User: The target is an ABM domain-containing protein from Actinomycetota, and the site spans a helix and neighbouring loops.

Target sequence: MAIAVLVDNPAGSQEVYEKVRAQLGLDAPPGGIFHAAGPSPNGGWRVMEVWESEEDARRFREERLMPAFDAAGVPRPPSPPEIWQLHNYMT

Starting nanobody: EVQLVESGGGLVQPGGSLTLSCAASGFSVRGQEAAWYRQAPGKKRELVAFISPYDRGSYMDSVKGRFTISRDNAKNSVYLQMNSLRAEDTAVYYCAAQLEGPNRASWGQGTLVTVSS

A model of the two together, with the target as the first chain:
Amino acid sequence: MAIAVLVDNPAGSQEVYEKVRAQLGLDAPPGGIFHAAGPSPNGGWRVMEVWESEEDARRFREERLMPAFDAAGVPRPPSPPEIWQLHNYMT
Amino acid sequence: EVQLVESGGGLVQPGGSLTLSCAASGFSVRGQEAAWYRQAPGKKRELVAFISPYDRGSYMDSVKGRFTISRDNAKNSVYLQMNSLRAEDTAVYYCAAQLEGPNRASWGQGTLVTVSS
């Protein structure tokens, strides 16, 4: 069942986001369906994603995303993502 | 009909320079992420250079100061300027660019760069 991921990073910014993107590159993550990112209405940076499974999202976060934060020289997000199951999504 | 075509590879001596070009058709490179990758025989493909939607370049450590990624929106092209080339830069170089739509990138077929005396 597809899942949604929401990350609000108070220390995030366009500059931080782009540095992390540069480490991740353009290789499609297995199980990734949708990705959107921008300034959070509450300050900081917000990422919204849809994944085929929670396992795919967890694997990407642990194996690629967190190392990309480290390689970019920026702090990892302080809070875990919010995750919930999706009944439906449309793109 | 979406296509990236690399060109500019060839044989060059150590210390030499090459400019790789990546021409896009079927979509615009304006405002898109793009990158150059390379793959040497028997090795995993590695990210060499990345350009943000705002034309900020970033590079793997071994090429910093020697390689420059850039974009020309009028020519719908992405470039990699390679200076001070070394034998270890020998590889097939691939261009990639983010497409419109979810989780998609287009990849070229590659251009061979050989750095040899």

How do they meet?

Advisor: All structures and binding effects here are computed predictions, not experimental findings. With each chain numbered sequentially, binder Glu33 and Arg45 form salt bridges with target Arg21 and Asp27. Binder Phe50, Ser52 and Tyr54 lie against the helix, while Tyr37 and Asn103 hydrogen-bond to the target's backbone at Leu26 and Gly32. Each round builds on the template, the best design so far.

User: Suppose E33D enters the binder. What happens to binding?

Advisor: It is predicted to weaken. In CDR1, Glu33 pairs with target Arg21 and rests on Leu26. Aspartate yields no reliable pose, perhaps because it keeps the charge but lacks the reach.

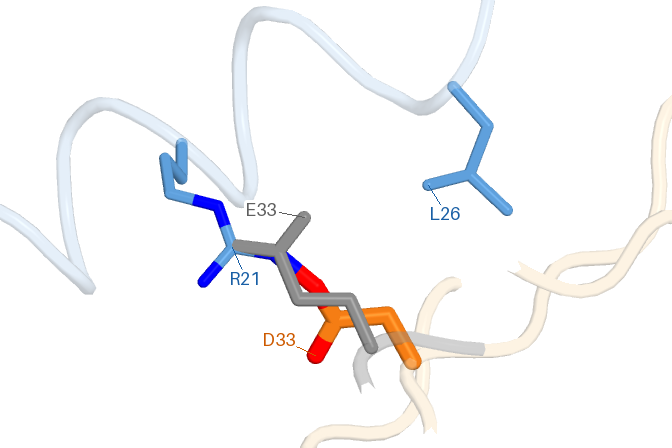
E33D is shown with the old side chain gray, the new one orange, and target Arg21 and Leu26 blue. Only one of the repeated predictions is pictured each time, with dashes for its possible hydrogen bonds; the text follows the consensus of the predictions, so the two can differ.

User: Does the E33S variant bind less or more avidly than the template?

Advisor: Less avidly, by prediction. Small, neutral serine loses the salt bridge and only grazes target Leu26, while binder Phe50 loses contact with target Arg21.

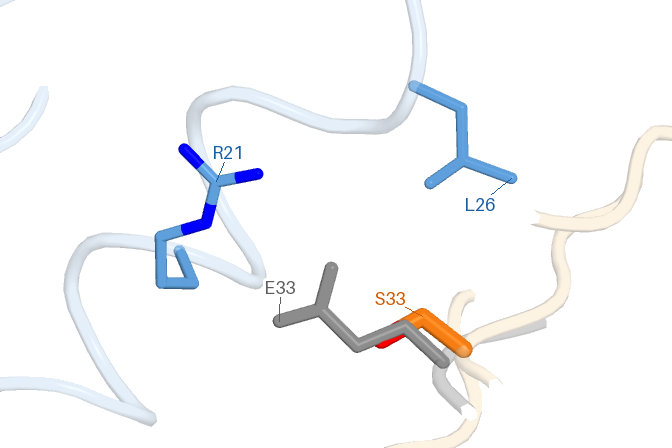
E33S appears beside target Arg21 and Leu26.

User: Would F50D make the binder bind any differently?

Advisor: Yes, far more weakly, as modelled. Phe50 in CDR2 covers target Arg21 and Ala22, whereas aspartate gives no dependable pose. Burying a charge there is probably costly.

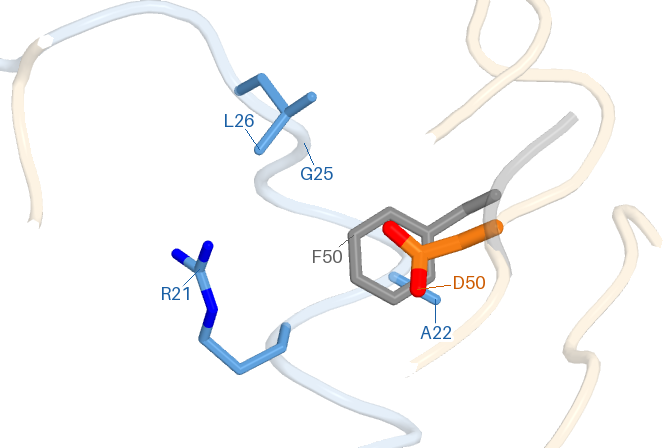
F50D is shown with target Arg21, Ala22, Gly25 and Leu26.

User: Suppose S52R is introduced. What follows?

Advisor: Predicted binding falls sharply. Ser52 in CDR2 sits against target Glu18. Arginine offers a complementary charge, yet no convincing pose emerges, suggesting it is too bulky.

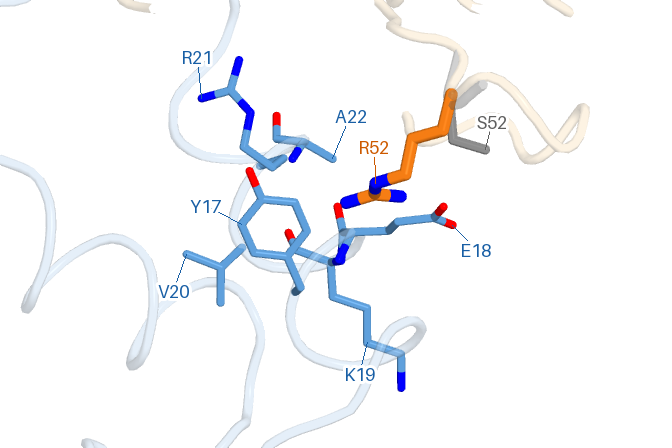
S52R is overlaid on the earlier pose near target Glu18, Arg21 and Ala22.

User: Does Y54K/N103Q bind less or more tightly?

Advisor: More tightly, by prediction, so it becomes the template. In CDR2, lysine loosens tyrosine's packing on target Gln14 and Glu18, though its charge may suit that acidic patch. In CDR3, glutamine trades the hydrogen bond to target Gly32 for packing on Pro29 and His35. Binder Tyr37 and Ala96 also settle against target Asp27 and Leu26. Neither substitution can be credited alone.

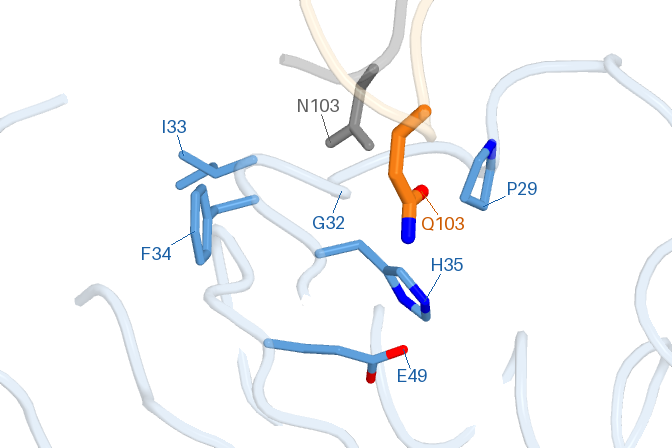
N103Q appears with target Pro29, Gly32, His35 and their neighbours.

User: Would F50Y/R56T/Q103S change binding?

Advisor: Yes, it is expected to weaken. Binder Tyr50 keeps the helix contacts but exchanges target Gly25 for Leu26. Thr56 in CDR2 brushes target Glu18, where arginine has no stable partner. Binder Ser103 gives up target Pro29 and His35 to hydrogen-bond with Gly32. The individual effects cannot be separated.

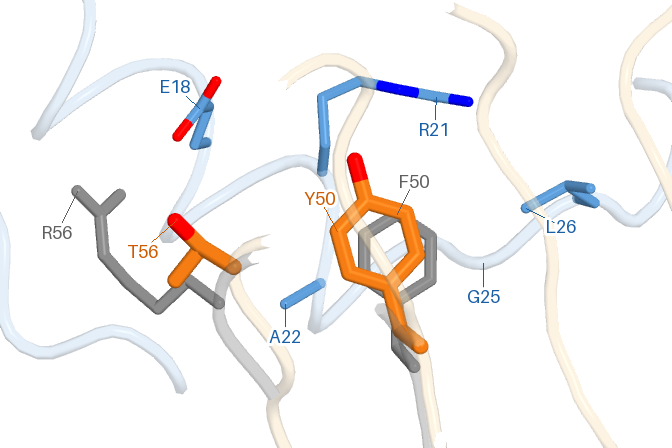
F50Y/R56T is shown near target Glu18, Arg21, Ala22 and Leu26.

User: What happens if R56S/G57A/E100D goes in?

Advisor: Modelled binding weakens. None of these CDR2 and CDR3 positions grips the target before or after. The cause may be indirect: binder Tyr37 and Phe50 lose packing on target Asp27 and Gly25, although binder Ser52 gains some on target Glu18.

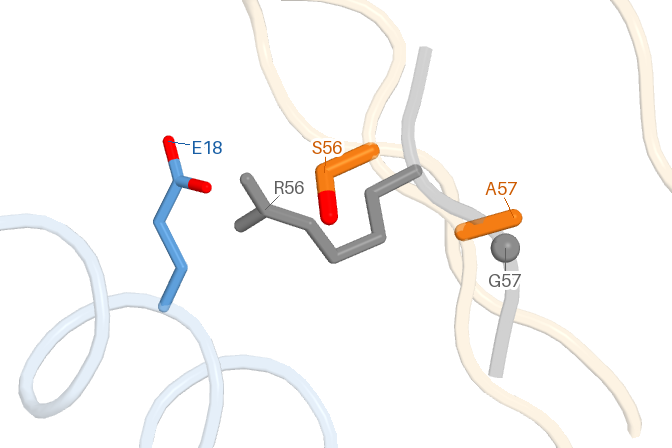
R56S/G57A appears near target Glu18.

User: Is A34L/S58F/A96Y a weaker or stronger binder?

Advisor: Far weaker, by prediction. Binder Ala34 skims target Leu26, binder Ala96 rests on it, and binder Ser58 grazes target Ala22. Enlarging all three leaves no reliable pose, possibly through crowding.

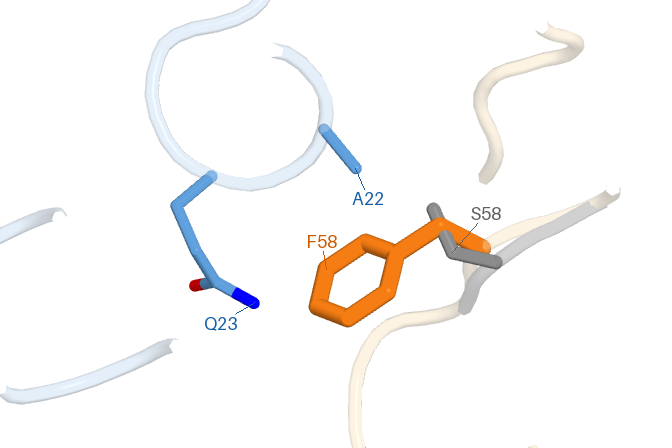
S58F is overlaid on the earlier pose beside target Ala22 and Gln23.

User: Would K54S make any difference?

Advisor: Yes, predicted binding strengthens, making this the template. Binder Lys54 only brushes target Gln14 and Glu18, whereas serine hydrogen-bonds to Glu18, and binder Ser52 now does too. These small hydroxyls seem to suit the carboxylate, outweighing lost packing by binder Tyr37 and Ala96.

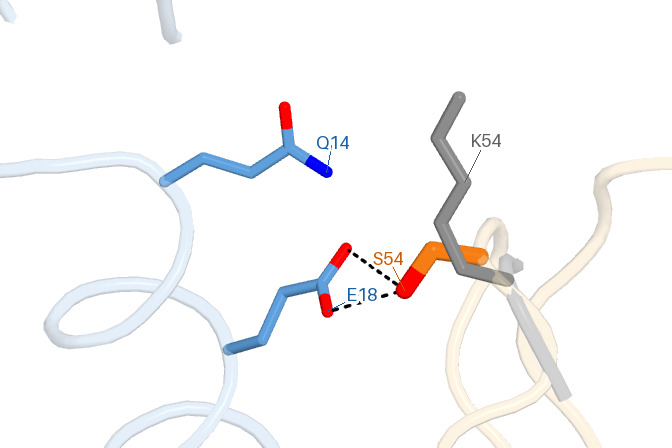
K54S is shown with target Gln14 and Glu18.

User: Suppose F50V/R56H/P102L is introduced. How does binding respond?

Advisor: Little change is predicted. Binder Val50 keeps only target Ala22, and binder His56 loses arginine's faint helix contacts. In CDR3, position 102 leaves target Pro29, Phe34 and His35 for Thr91. New contacts may compensate, from binder Glu33 to target Arg21 and from binder Pro53 and Ser54 to target Glu18.

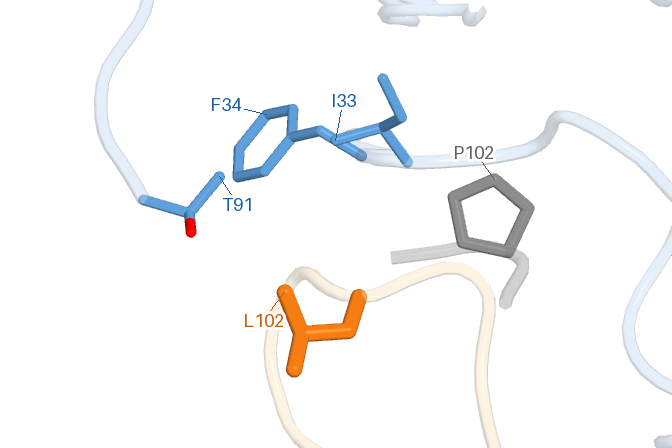
P102L appears near target Ile33, Phe34 and Thr91, with the old binder overlaid on the new pose.

User: Does F50M/A97L/Q98V bind less or more avidly than the unchanged template?

Advisor: Much less avidly, as computed. Binder Phe50 and Gln98 lie against target Leu26, which binder Ala97 just reaches. Reshaping all three may spoil that fit, but without a trustworthy pose the cause is uncertain.

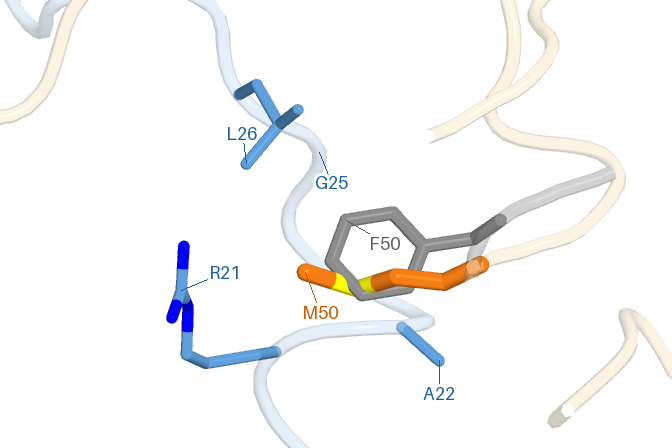
F50M is shown with target Arg21, Ala22, Gly25 and Leu26.

User: Would S58G alter binding?

Advisor: Yes, a large loss is predicted. Serine and glycine both graze target Ala22 from CDR2, and binder Leu47 gains contact with target Gly25. The contacts do not explain this result.

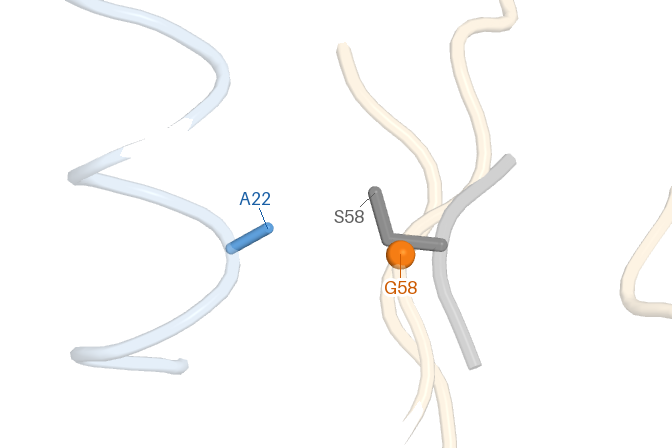
S58G appears beside target Ala22.

User: What if R56S/P102R is introduced?

Advisor: Expected binding is about the same, so the template stays. Binder position 56 loses its light helix contacts, and 102 its packing on target Pro29, Phe34 and His35. Added packing by binder Glu33, Pro53 and Ala105 may offset this.

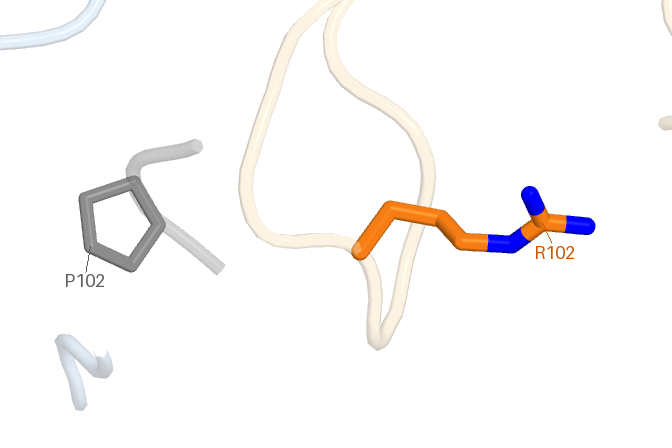
P102R is shown with the old binder overlaid on the new pose and no target residue close enough to draw.

User: Does F50N/S52H/R56D bind less or more tightly?

Advisor: Far less tightly, by prediction, and no credible pose emerges. Binder Phe50's hydrophobic ring disappears, as does the Ser52 hydroxyl that bonds to target Glu18. Binder Asp56 may also repel target Glu15 and Glu18.

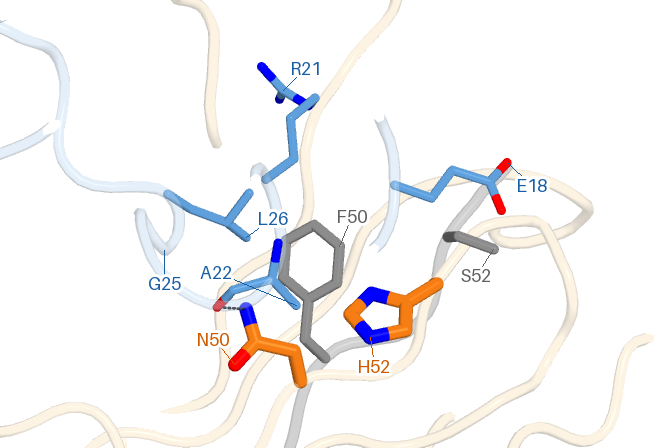
F50N/S52H appears with target Glu18, Arg21, Ala22 and Leu26.

User: Would G57T/Q103W/A105S bind any differently?

Advisor: Yes, more strongly, as modelled, and it becomes the template. Binder Gln103 by now rests only on target Gly32. Tryptophan's broad ring system extends the packing to target Pro29, Ile33, Phe34, His35, Glu49 and Trp51, and its backbone hydrogen-bonds to that of Ile33. Binder Ser105 turns alanine's light touch on target Leu26 into a hydrogen bond to its backbone, while binder position 57 stays unengaged. Tryptophan plausibly contributes, but no variant isolates it.

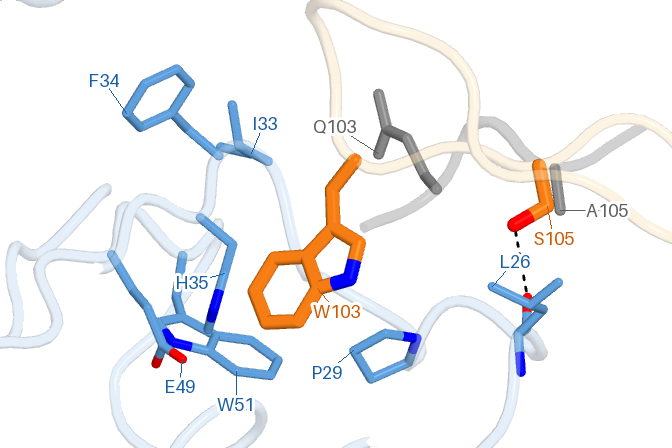
Q103W/A105S is shown with target Leu26, Pro29, Ile33, His35, Trp51 and their neighbours.

User: Suppose S58P/S105Y goes in. What happens?

Advisor: Predicted binding drops steeply. Binder Pro58 leaves target Ala22. Binder Tyr105 hydrogen-bonds to target Arg21 and lies along Leu26 to Ala28, but forfeits serine's bond to Leu26. Binder Glu33 loses packing and Trp103 its backbone bond, so tyrosine may displace its neighbours, or proline may distort CDR2.

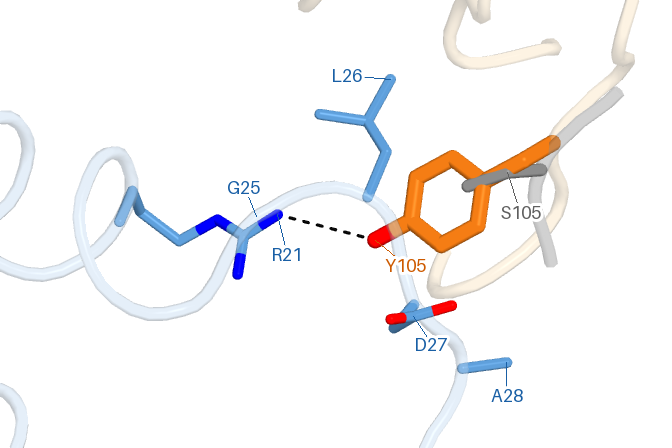
S105Y appears with target Arg21 and Gly25 through Ala28.

User: Does E33S/R56L bind less or more avidly?

Advisor: Less avidly, by prediction. In this template, binder Glu33 pairs with target Arg21, and binder Arg56 pairs with target Glu18 while resting on Glu15. The neutral replacements make only glancing contacts, so the lost salt bridges probably matter.

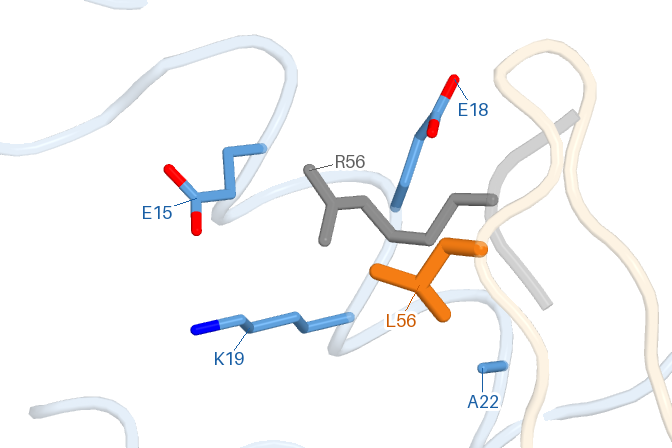
R56L is shown with target Glu15, Glu18, Lys19 and Ala22.

User: Which design is best overall?

Advisor: The one carrying Y54S/G57T/N103W/A105S relative to the start. It has a confidently modelled interface and is predicted to bind far better than the starting nanobody.

Final sequence: EVQLVESGGGLVQPGGSLTLSCAASGFSVRGQEAAWYRQAPGKKRELVAFISPSDRTSYMDSVKGRFTISRDNAKNSVYLQMNSLRAEDTAVYYCAAQLEGPWRSSWGQGTLVTVSS

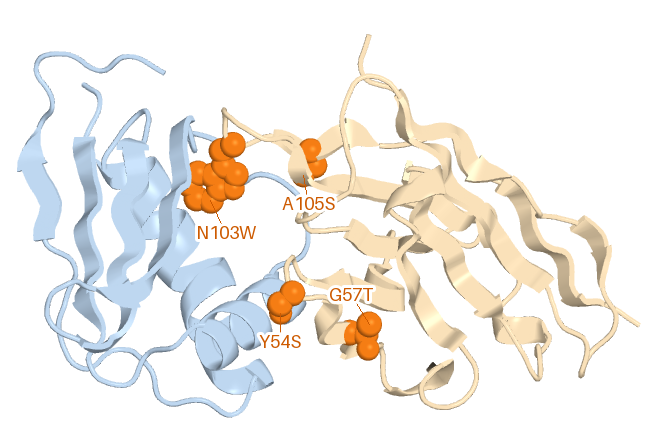
The whole final complex shows the target pale blue, the binder pale orange, and side chains that differ from the start as orange spheres.

User: What does this target want from a binder?

Advisor: Along the helix, the predictions favor binder glutamate at 33 for target Arg21, small hydroxyls at binder 52 and 54 for target Glu18, and a hydrophobic residue at binder 50. Phenylalanine serves there, though valine is tolerated in one combination. Binder Arg56 adds a salt bridge but is replaceable in some earlier variants.

Around target Leu26 and Asp27, the favored design keeps binder Tyr37, Arg45 and Trp107, with small residues at 35, 96 and 105. Binder Trp103 reaches the target's strands, and is favored together with Thr57 and Ser105.

The predictions disfavor shortening binder Glu33, placing aspartate at 50 or adding bulk at 52. Every variant replacing binder Ser58 also fares far worse, despite its slight contact with the target.